The binder covers a largely hydrophobic face of its target, a DUF995 domain-containing protein from Alphaproteobacteria, formed mostly by strands and edged by loops. It is a 64-residue minibinder with two helices joined by a loop. All structures and outcomes here are computed predictions, not measurements.

Target: MFRTLMITATAVLFSTAAFADPMATRYDNTTVITNAKGEVTKIHYNKDNTFEAMGPQGTMKGTWAITDGTLCLTQTEPAPAADAKPICNPVAEHAVGDKWEMGEGDAKVMIELVAGR

Starting binder: LDELEKEVRNQKWMYLIAIAQAGEKQEGNEATKKDIEIYAELNKLYDEIQRIKKRQKSGSSSSQ

Predicted starting complex, target first:
Amino acid sequence: MFRTLMITATAVLFSTAAFADPMATRYDNTTVITNAKGEVTKIHYNKDNTFEAMGPQGTMKGTWAITDGTLCLTQTEPAPAADAKPICNPVAEHAVGDKWEMGEGDAKVMIELVAGR
Amino acid sequence: LDELEKEVRNQKWMYLIAIAQAGEKQEGNEATKKDIEIYAELNKLYDEIQRIKKRQKSGSSSSQ
């Protein structure tokens, strides 16, 4: 009985894991959020740790940062309240074309990562 | 009332954006669950502010 022992070089995989960026699919694309009322917010994440949000009631800008898999968002424009704090959540990786939902009832939101800006 | 509305809207938007970045299908997360609850409270507060503003506009249309 012959056995095929094919060991593929995996050294590149180790290096890739060390440099993985969970935000990478967002930079050239648009995160589209639809709330329970059908209102749409579009978000652009930038590599320089900024983001812009655009929706029916205007625009917002802020910054983002990741520490140990936690994504923290901070409002910068409009100017935040003096006691404003970053809002932090575990970051999730998403692919272009992914759709997901969060929340229930009046807090239900639908999200899609859409190709392009 | 206008300043409160803006702050509630901004916070509501920040929480909306924050919960949108979580990936929910794999694991519930306590921080994300809390953020969803806060977003829901801000929605209710924002809606109440809008109702108050509509009542004020109806009353102030008379300039009395």
């Amino acid at each position: 009985m012959f056995r095929t022992l094919m060991i593929t070089a995996t050294a590149v995989l180790f290096s890739t894991a060390a440099f993985a960026d969970p935000m990478a699919t967002r930079y050239d694309n648009t995160t589209v959020i639809t709330n329970a009322k059908g209102e749409v917010t579009k978000i652009h994440y930038n590599k320089d740790n900024t983001f812009e949000a655009m929706g029916p009631q205007g625009t917002m800008k802020g910054t983002w940062a990741i520490t140990d898999g936690t994504l923290c968002l901070t409002q910068t424009e409009p100017a935040p309240a003096a006691d404003a704090k970053p809002i932090c959540n575990p970051v999730a990786e998403h692919a272009v074309g992914d759709k997901w939902e969060m929340g229930e009832g009046d807090a239900k939101v639908m999200i899609e990562l859409v190709a392009g800006r | 009332l206008d300043e409160l509305e803006k702050e509630v809207r901004n916070q509501k938007w920040m929480y909306l954006i924050a919960i949108a970045q979580a990936g929910e299908k794999q694991e519930g997360n306590e921080a994300t669950k809390k953020d969803i609850e806060i977003y829901a409270e801000l929605n209710k507060l924002y809606d109440e502010i809008q109702r108050i503003k509509k009542r004020q506009k109806s009353g102030s249309s008379s300039s009395q």

Edits always name binder residues, and target residues are marked as such.

Would A20->D likely compromise the binder's hold? Yes, it is predicted to weaken. In the first helix, A20 rests against target I33 and I111, its backbone hydrogen-bonded to target W100. Aspartate reaches target R26 and Y45, but that backbone bond disappears, as does a bond from binder Q21 to target R26. Burying a charge among isoleucines probably costs more than the salt bridge repays.

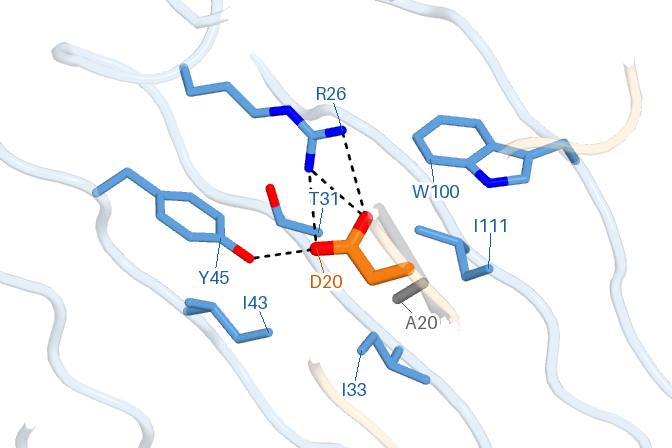
A20->D is shown with target R26, I33, Y45 and I111, with the old side chain gray, the new one orange and the target blue. Dashes in these pictures mark polar contacts in a single prediction; the text goes by what most predictions agree on, which may be fewer bonds.

Can Q11->T/Y15->L/A18->V/A20->S out-bind the starting design? No, it is predicted to tie. Along the first helix, T11 only grazes the target, L15 keeps tyrosine's contact with target I87, and V18 extends its reach to target L71 and L73. Serine preserves the contacts of A20, suggesting that a small, neutral side chain fits there.

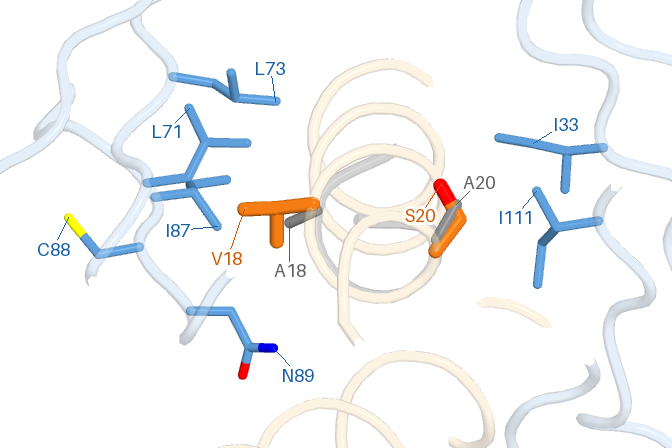
A18->V and A20->S are shown with target I33, L71, L73, I87 and I111.

Is D35->N worth pursuing? Yes, predicted binding improves. This second-helix residue keeps its hydrogen bond to target N89 and adds one to the backbone of target C88. Unlike aspartate, asparagine can donate a hydrogen bond, which plausibly explains the gain. The variant becomes the best design so far.

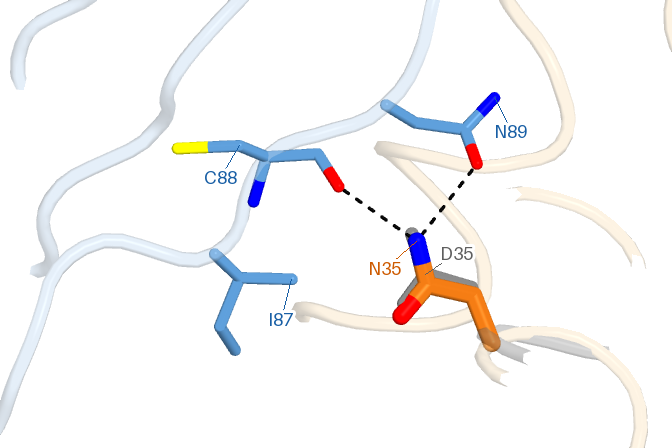
D35->N is shown with target I87, C88 and N89.

If we introduce A40->K/Y46->V, should we expect improvement? No, expect no meaningful change. In the second helix, lysine leans more fully on target A107, while valine gives up tyrosine's faint contact with target Q57. Both positions seem peripheral, and neither edit is kept.

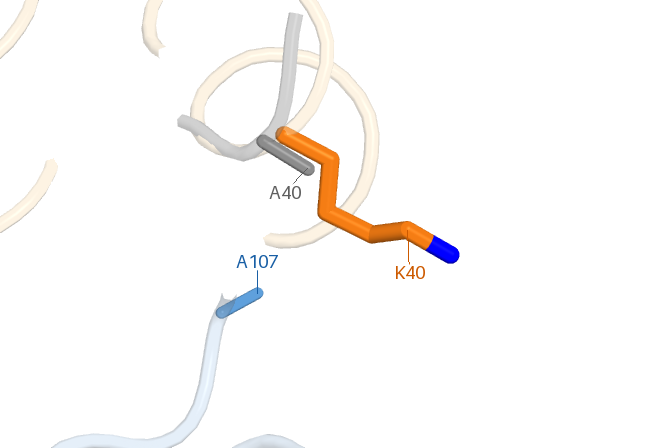
A40->K is shown beside target A107.

Would A22->L likely loosen the binder's grip? Yes, a weaker grip is predicted. Loop residue A22 makes backbone hydrogen bonds to target H94 and W100. Leucine keeps them and adds contact with target N89 and P90, but binder Q21 loses its backbone bond to target A92, and binder T32 its bond to target N89. The extra bulk probably nudges its neighbours out of place.

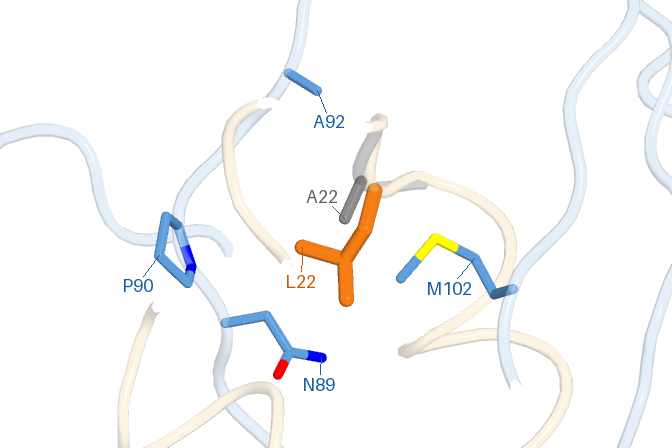
A22->L is shown with target N89, P90, A92 and M102.

Can I19->V/Q21->R beat the best design so far? No, it falls short in the prediction. Position 19 hardly meets the target either way. Q21, at the end of the first helix, hydrogen-bonds to target R26 and Y45, and arginine abandons both for the backbone of target L71 and N89. A positive side chain may be unwelcome beside target R26, though the edits are not tested separately.

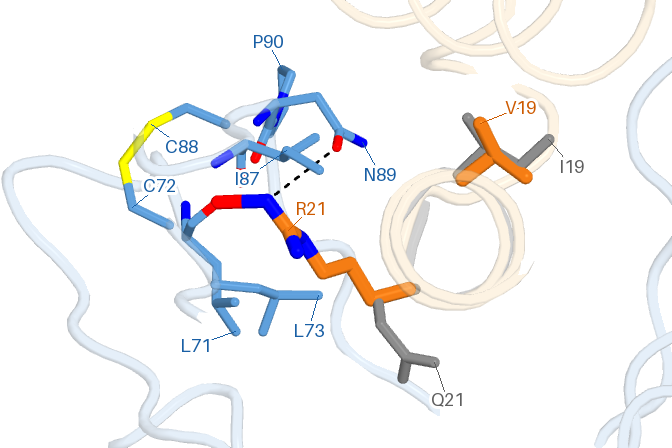
Q21->R and I19->V are shown with target L71, L73 and N89.

Is A22->S worth pursuing? Not for binding, which is predicted to stay level. Serine retains alanine's contacts and adds hydrogen bonds to target N89 and the backbone of target P90. It appears small enough to fit, but its new bonds may merely replace bonds to water. Alanine stays.

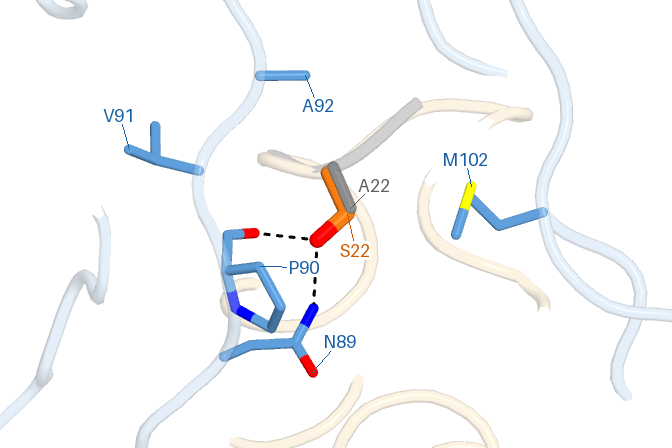
A22->S is shown with target N89, P90 and M102.

Should we expect Y15->I/E27->R/N29->R/A31->V to improve the binder? No, expect much the same result. I15 still lies against target I87. In the loop, R27 loses glutamate's contacts with target M102 and G103, and R29 finds no lasting partner, while V31 settles onto target P90. These edge positions are either tolerant or offset one another.

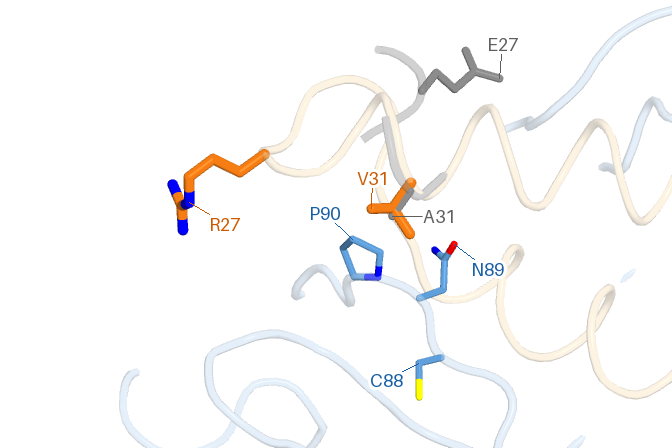
E27->R and A31->V are shown near target N89 and P90, with the old binder overlaid on the new pose.

Would L16->T/A20->F/N35->Y/I36->L likely compromise the hold? Yes, and the predicted loss is large. T16 no longer reaches target V109, and F20 shifts from target I33 toward target M102 and V109. Y35 forfeits asparagine's hydrogen bonds, and L36 eases off target G103. Crowding at 20 and the lost bonds at 35 are both plausible causes.

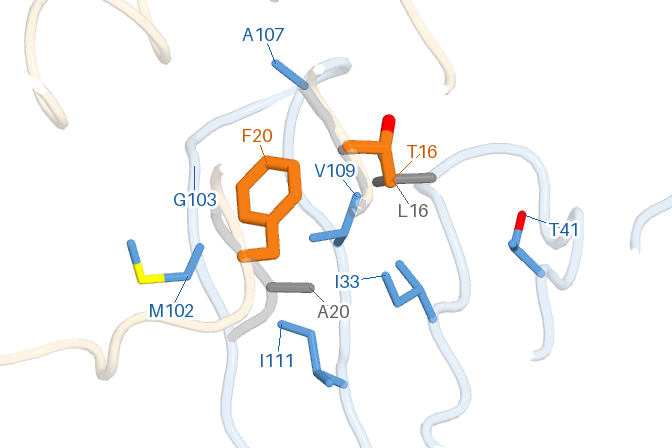
A20->F and L16->T are shown with target I33, M102, V109 and I111.

Can R9->E/A20->Q/Q21->E/G23->L out-bind the best design so far? No, it is predicted to fall far short. E9 still touches target Q57, Q20 adds a bond to target Y45, E21 pairs with target R26, and L23 meets target A92. Yet binder A22 loses its backbone bonds to target H94 and W100, so larger residues at 20 and 23 may be prying the loop away.

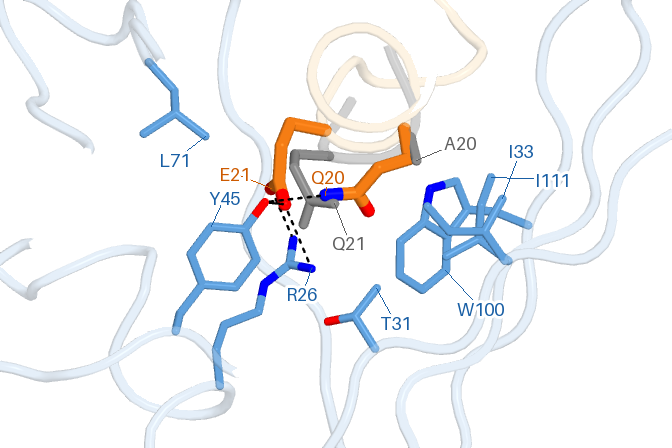
Q21->E and A20->Q are shown with target R26, I33, Y45 and I111.

Is A20->E/N35->P worth pursuing? No, modelled binding is far worse. Like aspartate, E20 forms a salt bridge with target R26, while its backbone bond to target W100 and the bonds from binder Q21 to target R26 vanish. P35 loses asparagine's hydrogen bonds and may distort the second helix. Either edit could be responsible.

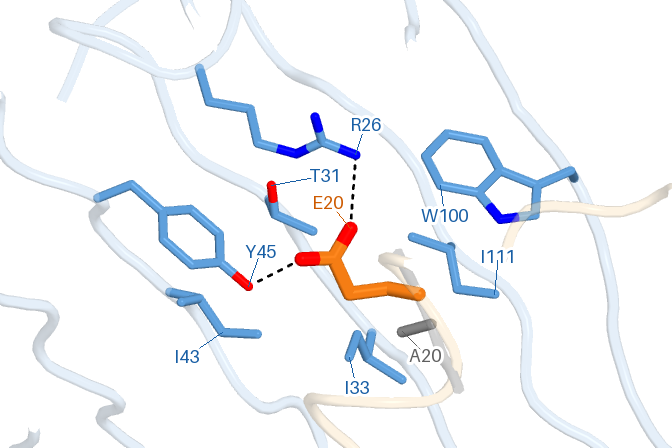
A20->E is shown with target R26, T31, I33, Y45 and I111.

If we introduce E24->P/A31->Q, should we expect improvement? Yes, better binding is expected. E24 only brushes target M102, whereas proline rests on target W100 and may stiffen the binder's loop. Q31, early in the second helix, lies more fully against target P90 than alanine does. The credit cannot be divided, and both edits join N35 in the best design so far.

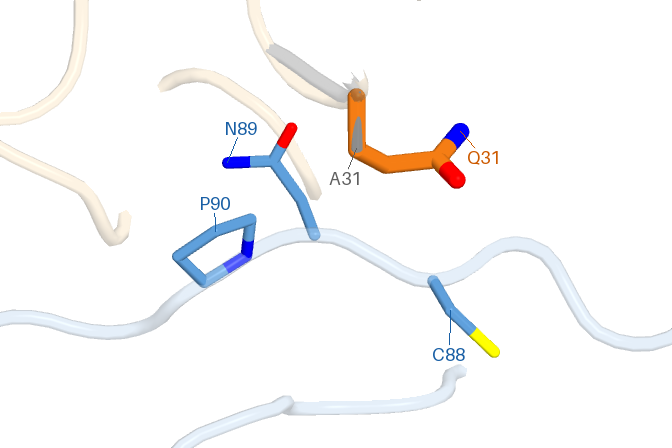
A31->Q is shown with target C88, N89 and P90.

Would Q21->E/N43->D likely weaken the hold? Yes, a weaker hold is predicted. E21 keeps glutamine's partners, adding a salt bridge to target R26 and a hydrogen bond to target T31. D43 leaves the fringe of target D106 to pair with target K37. These gains do not explain the decline, though binder N10 and M14 lose contact with target M60 and F51, respectively.

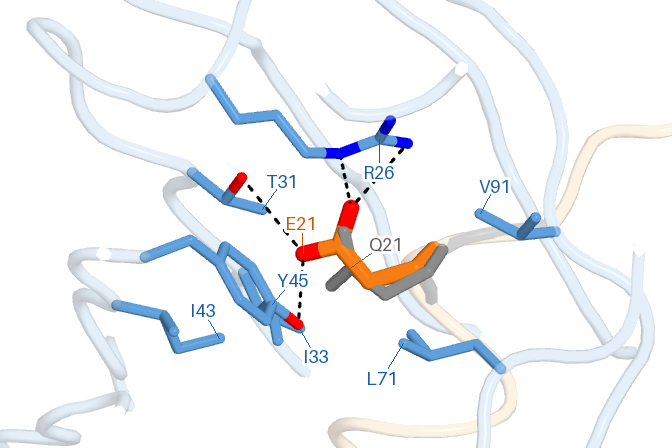
Q21->E is shown with target R26, T31, Y45 and L71.

Can Q21->E/G23->S outdo the best design so far? No, it is predicted to fall short. E21 makes the same polar network, and S23, like glycine, merely skims the target around A92 and H94. Binder M14 again parts from target F51. Perhaps the carboxylate's bonds do not repay the cost of shedding water here, but the contacts leave the cause unclear.

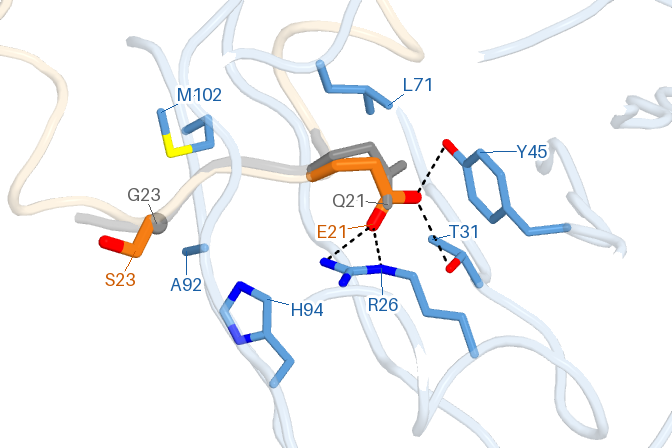
Q21->E and G23->S are shown with target R26, Y45, A92 and H94.

Is L16->I/A18->S/A22->V/A40->K worth pursuing? No, it is predicted to bind worse. I16 keeps leucine's partners, S18 hydrogen-bonds to target N89, and K40 meets target A107. V22 presses on target N89 and P90, and, as with leucine there, binder Q21 loses its backbone bond to target A92. That repetition points to bulk at 22, without proving it.

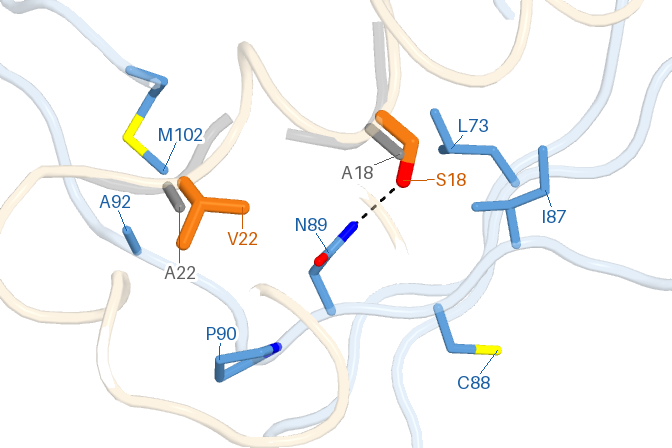
A22->V and A18->S are shown with target I87, N89, P90 and A92.

Should we expect improvement from E7->P/A20->I/N29->Y/D47->W? No, expect a steep decline. I20 keeps alanine's contacts and Y29 lies on target P90, but W47 gives up the salt bridge with target K37. P7, clear of the target, may disrupt the first helix. No single cause stands out, although enlarging position 20 again accompanies a large loss.

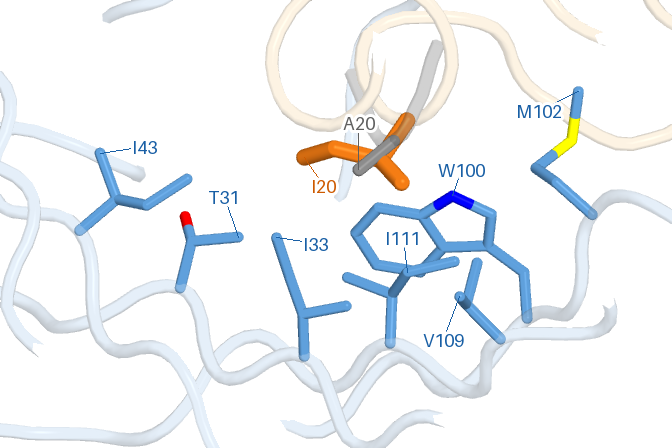
A20->I is shown with target I33, W100 and I111.

Would Q11->P/A18->G likely compromise the hold? Yes, it is predicted to loosen. Position 11 still just grazes target I87, while glycine trades alanine's light contact with target L73 and I87 for a backbone bond to target N89. Proline and glycine both tend to destabilize helices, which may matter more than these small changes.

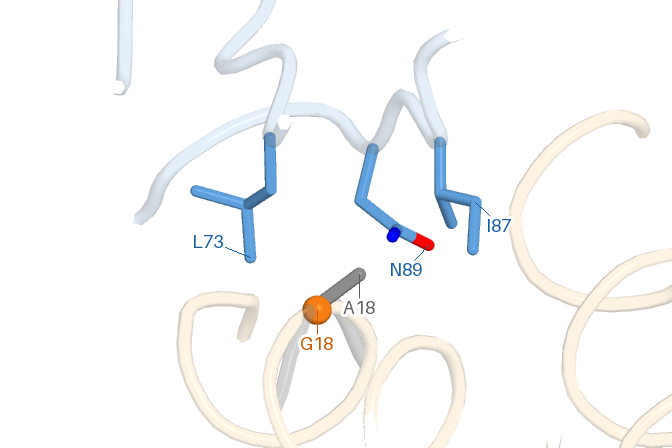
A18->G is shown with target L73, I87 and N89.

Can N10->F/M14->V/A18->Q/N35->L out-bind the best design so far? No, it falls short in the prediction. F10 adds contact with target P78, and Q18 bonds to the backbone of target L71 and I87. However, valine cannot match methionine's reach to target F51, L73, T74 and Q75, and L35 lacks asparagine's hydrogen bonds. Those losses probably outweigh the gains.

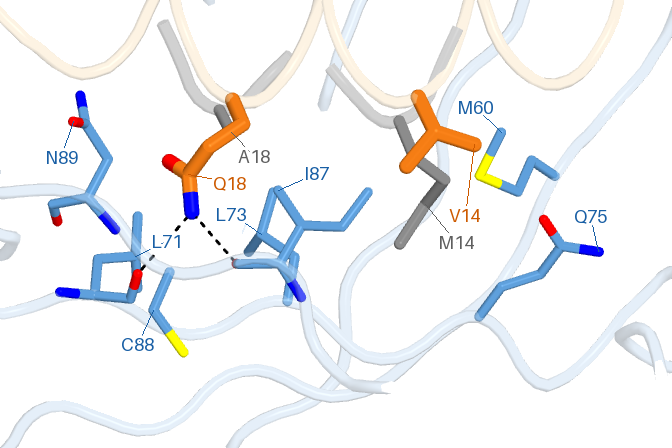
M14->V and A18->Q are shown with target M60, L71, L73, Q75 and I87.

Is W13->N/I17->F/Q21->E/G23->S worth pursuing? Yes, it is predicted to bind better. N13 surrenders tryptophan's broad contact, keeping only target M60. One helical turn along, F17 leaves target L73, keeps target I43 and spreads onto target T41, F51, A53 and M60. E21 and S23 behave as before. Since Q21->E/G23->S alone does worse on the same background, the gain depends on the pair at 13 and 17, perhaps because the ring seats better from 17. All four edits are kept.

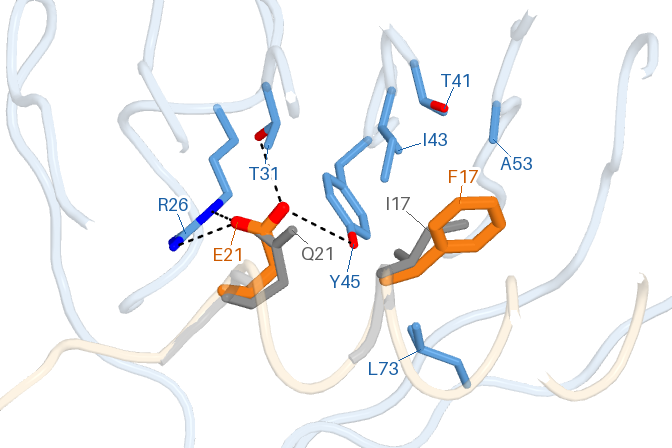
Q21->E and I17->F are shown with target R26, T41, I43, Y45 and A53.

The best design overall carries W13->N/I17->F/Q21->E/G23->S/E24->P/A31->Q/D35->N. It is predicted to bind far better than the start, with a confidently modelled interface.

Final binder: LDELEKEVRNQKNMYLFAIAEASPKQEGNEQTKKNIEIYAELNKLYDEIQRIKKRQKSGSSSSQ

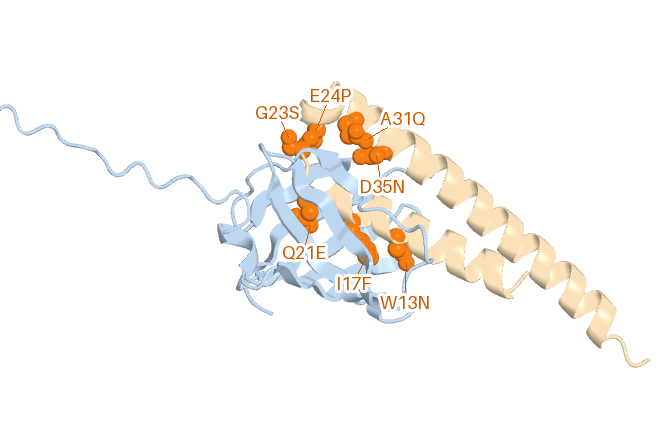
The final complex is shown with the target pale blue, the binder pale orange and the changed side chains as orange spheres.

The predictions favor a first helix that lays hydrophobic side chains across the target's strands: long, flexible M14 over target M60, L73 and I87, L16 against target I33 and V109, and aromatic F17, paired with a smaller residue at 13, over target I43 and F51. Binder positions 20 and 22 do best with alanine or serine, leaving their backbone free to bond with target W100 and H94. Position 21 suits a polar partner for target R26 and Y45, either glutamine or, so far only alongside N13 and F17, glutamate.

Beyond that helix, the predictions favor P24 and Q31 together, against target W100 and P90, and an asparagine at 35 bonding to target C88 and N89. They argue against charge or bulk at 20 and bulk at 22. Less certainly, because these edits come in groups, they disfavor arginine at 21, losing the hydrogen bonds at 35, and proline or glycine within the helices.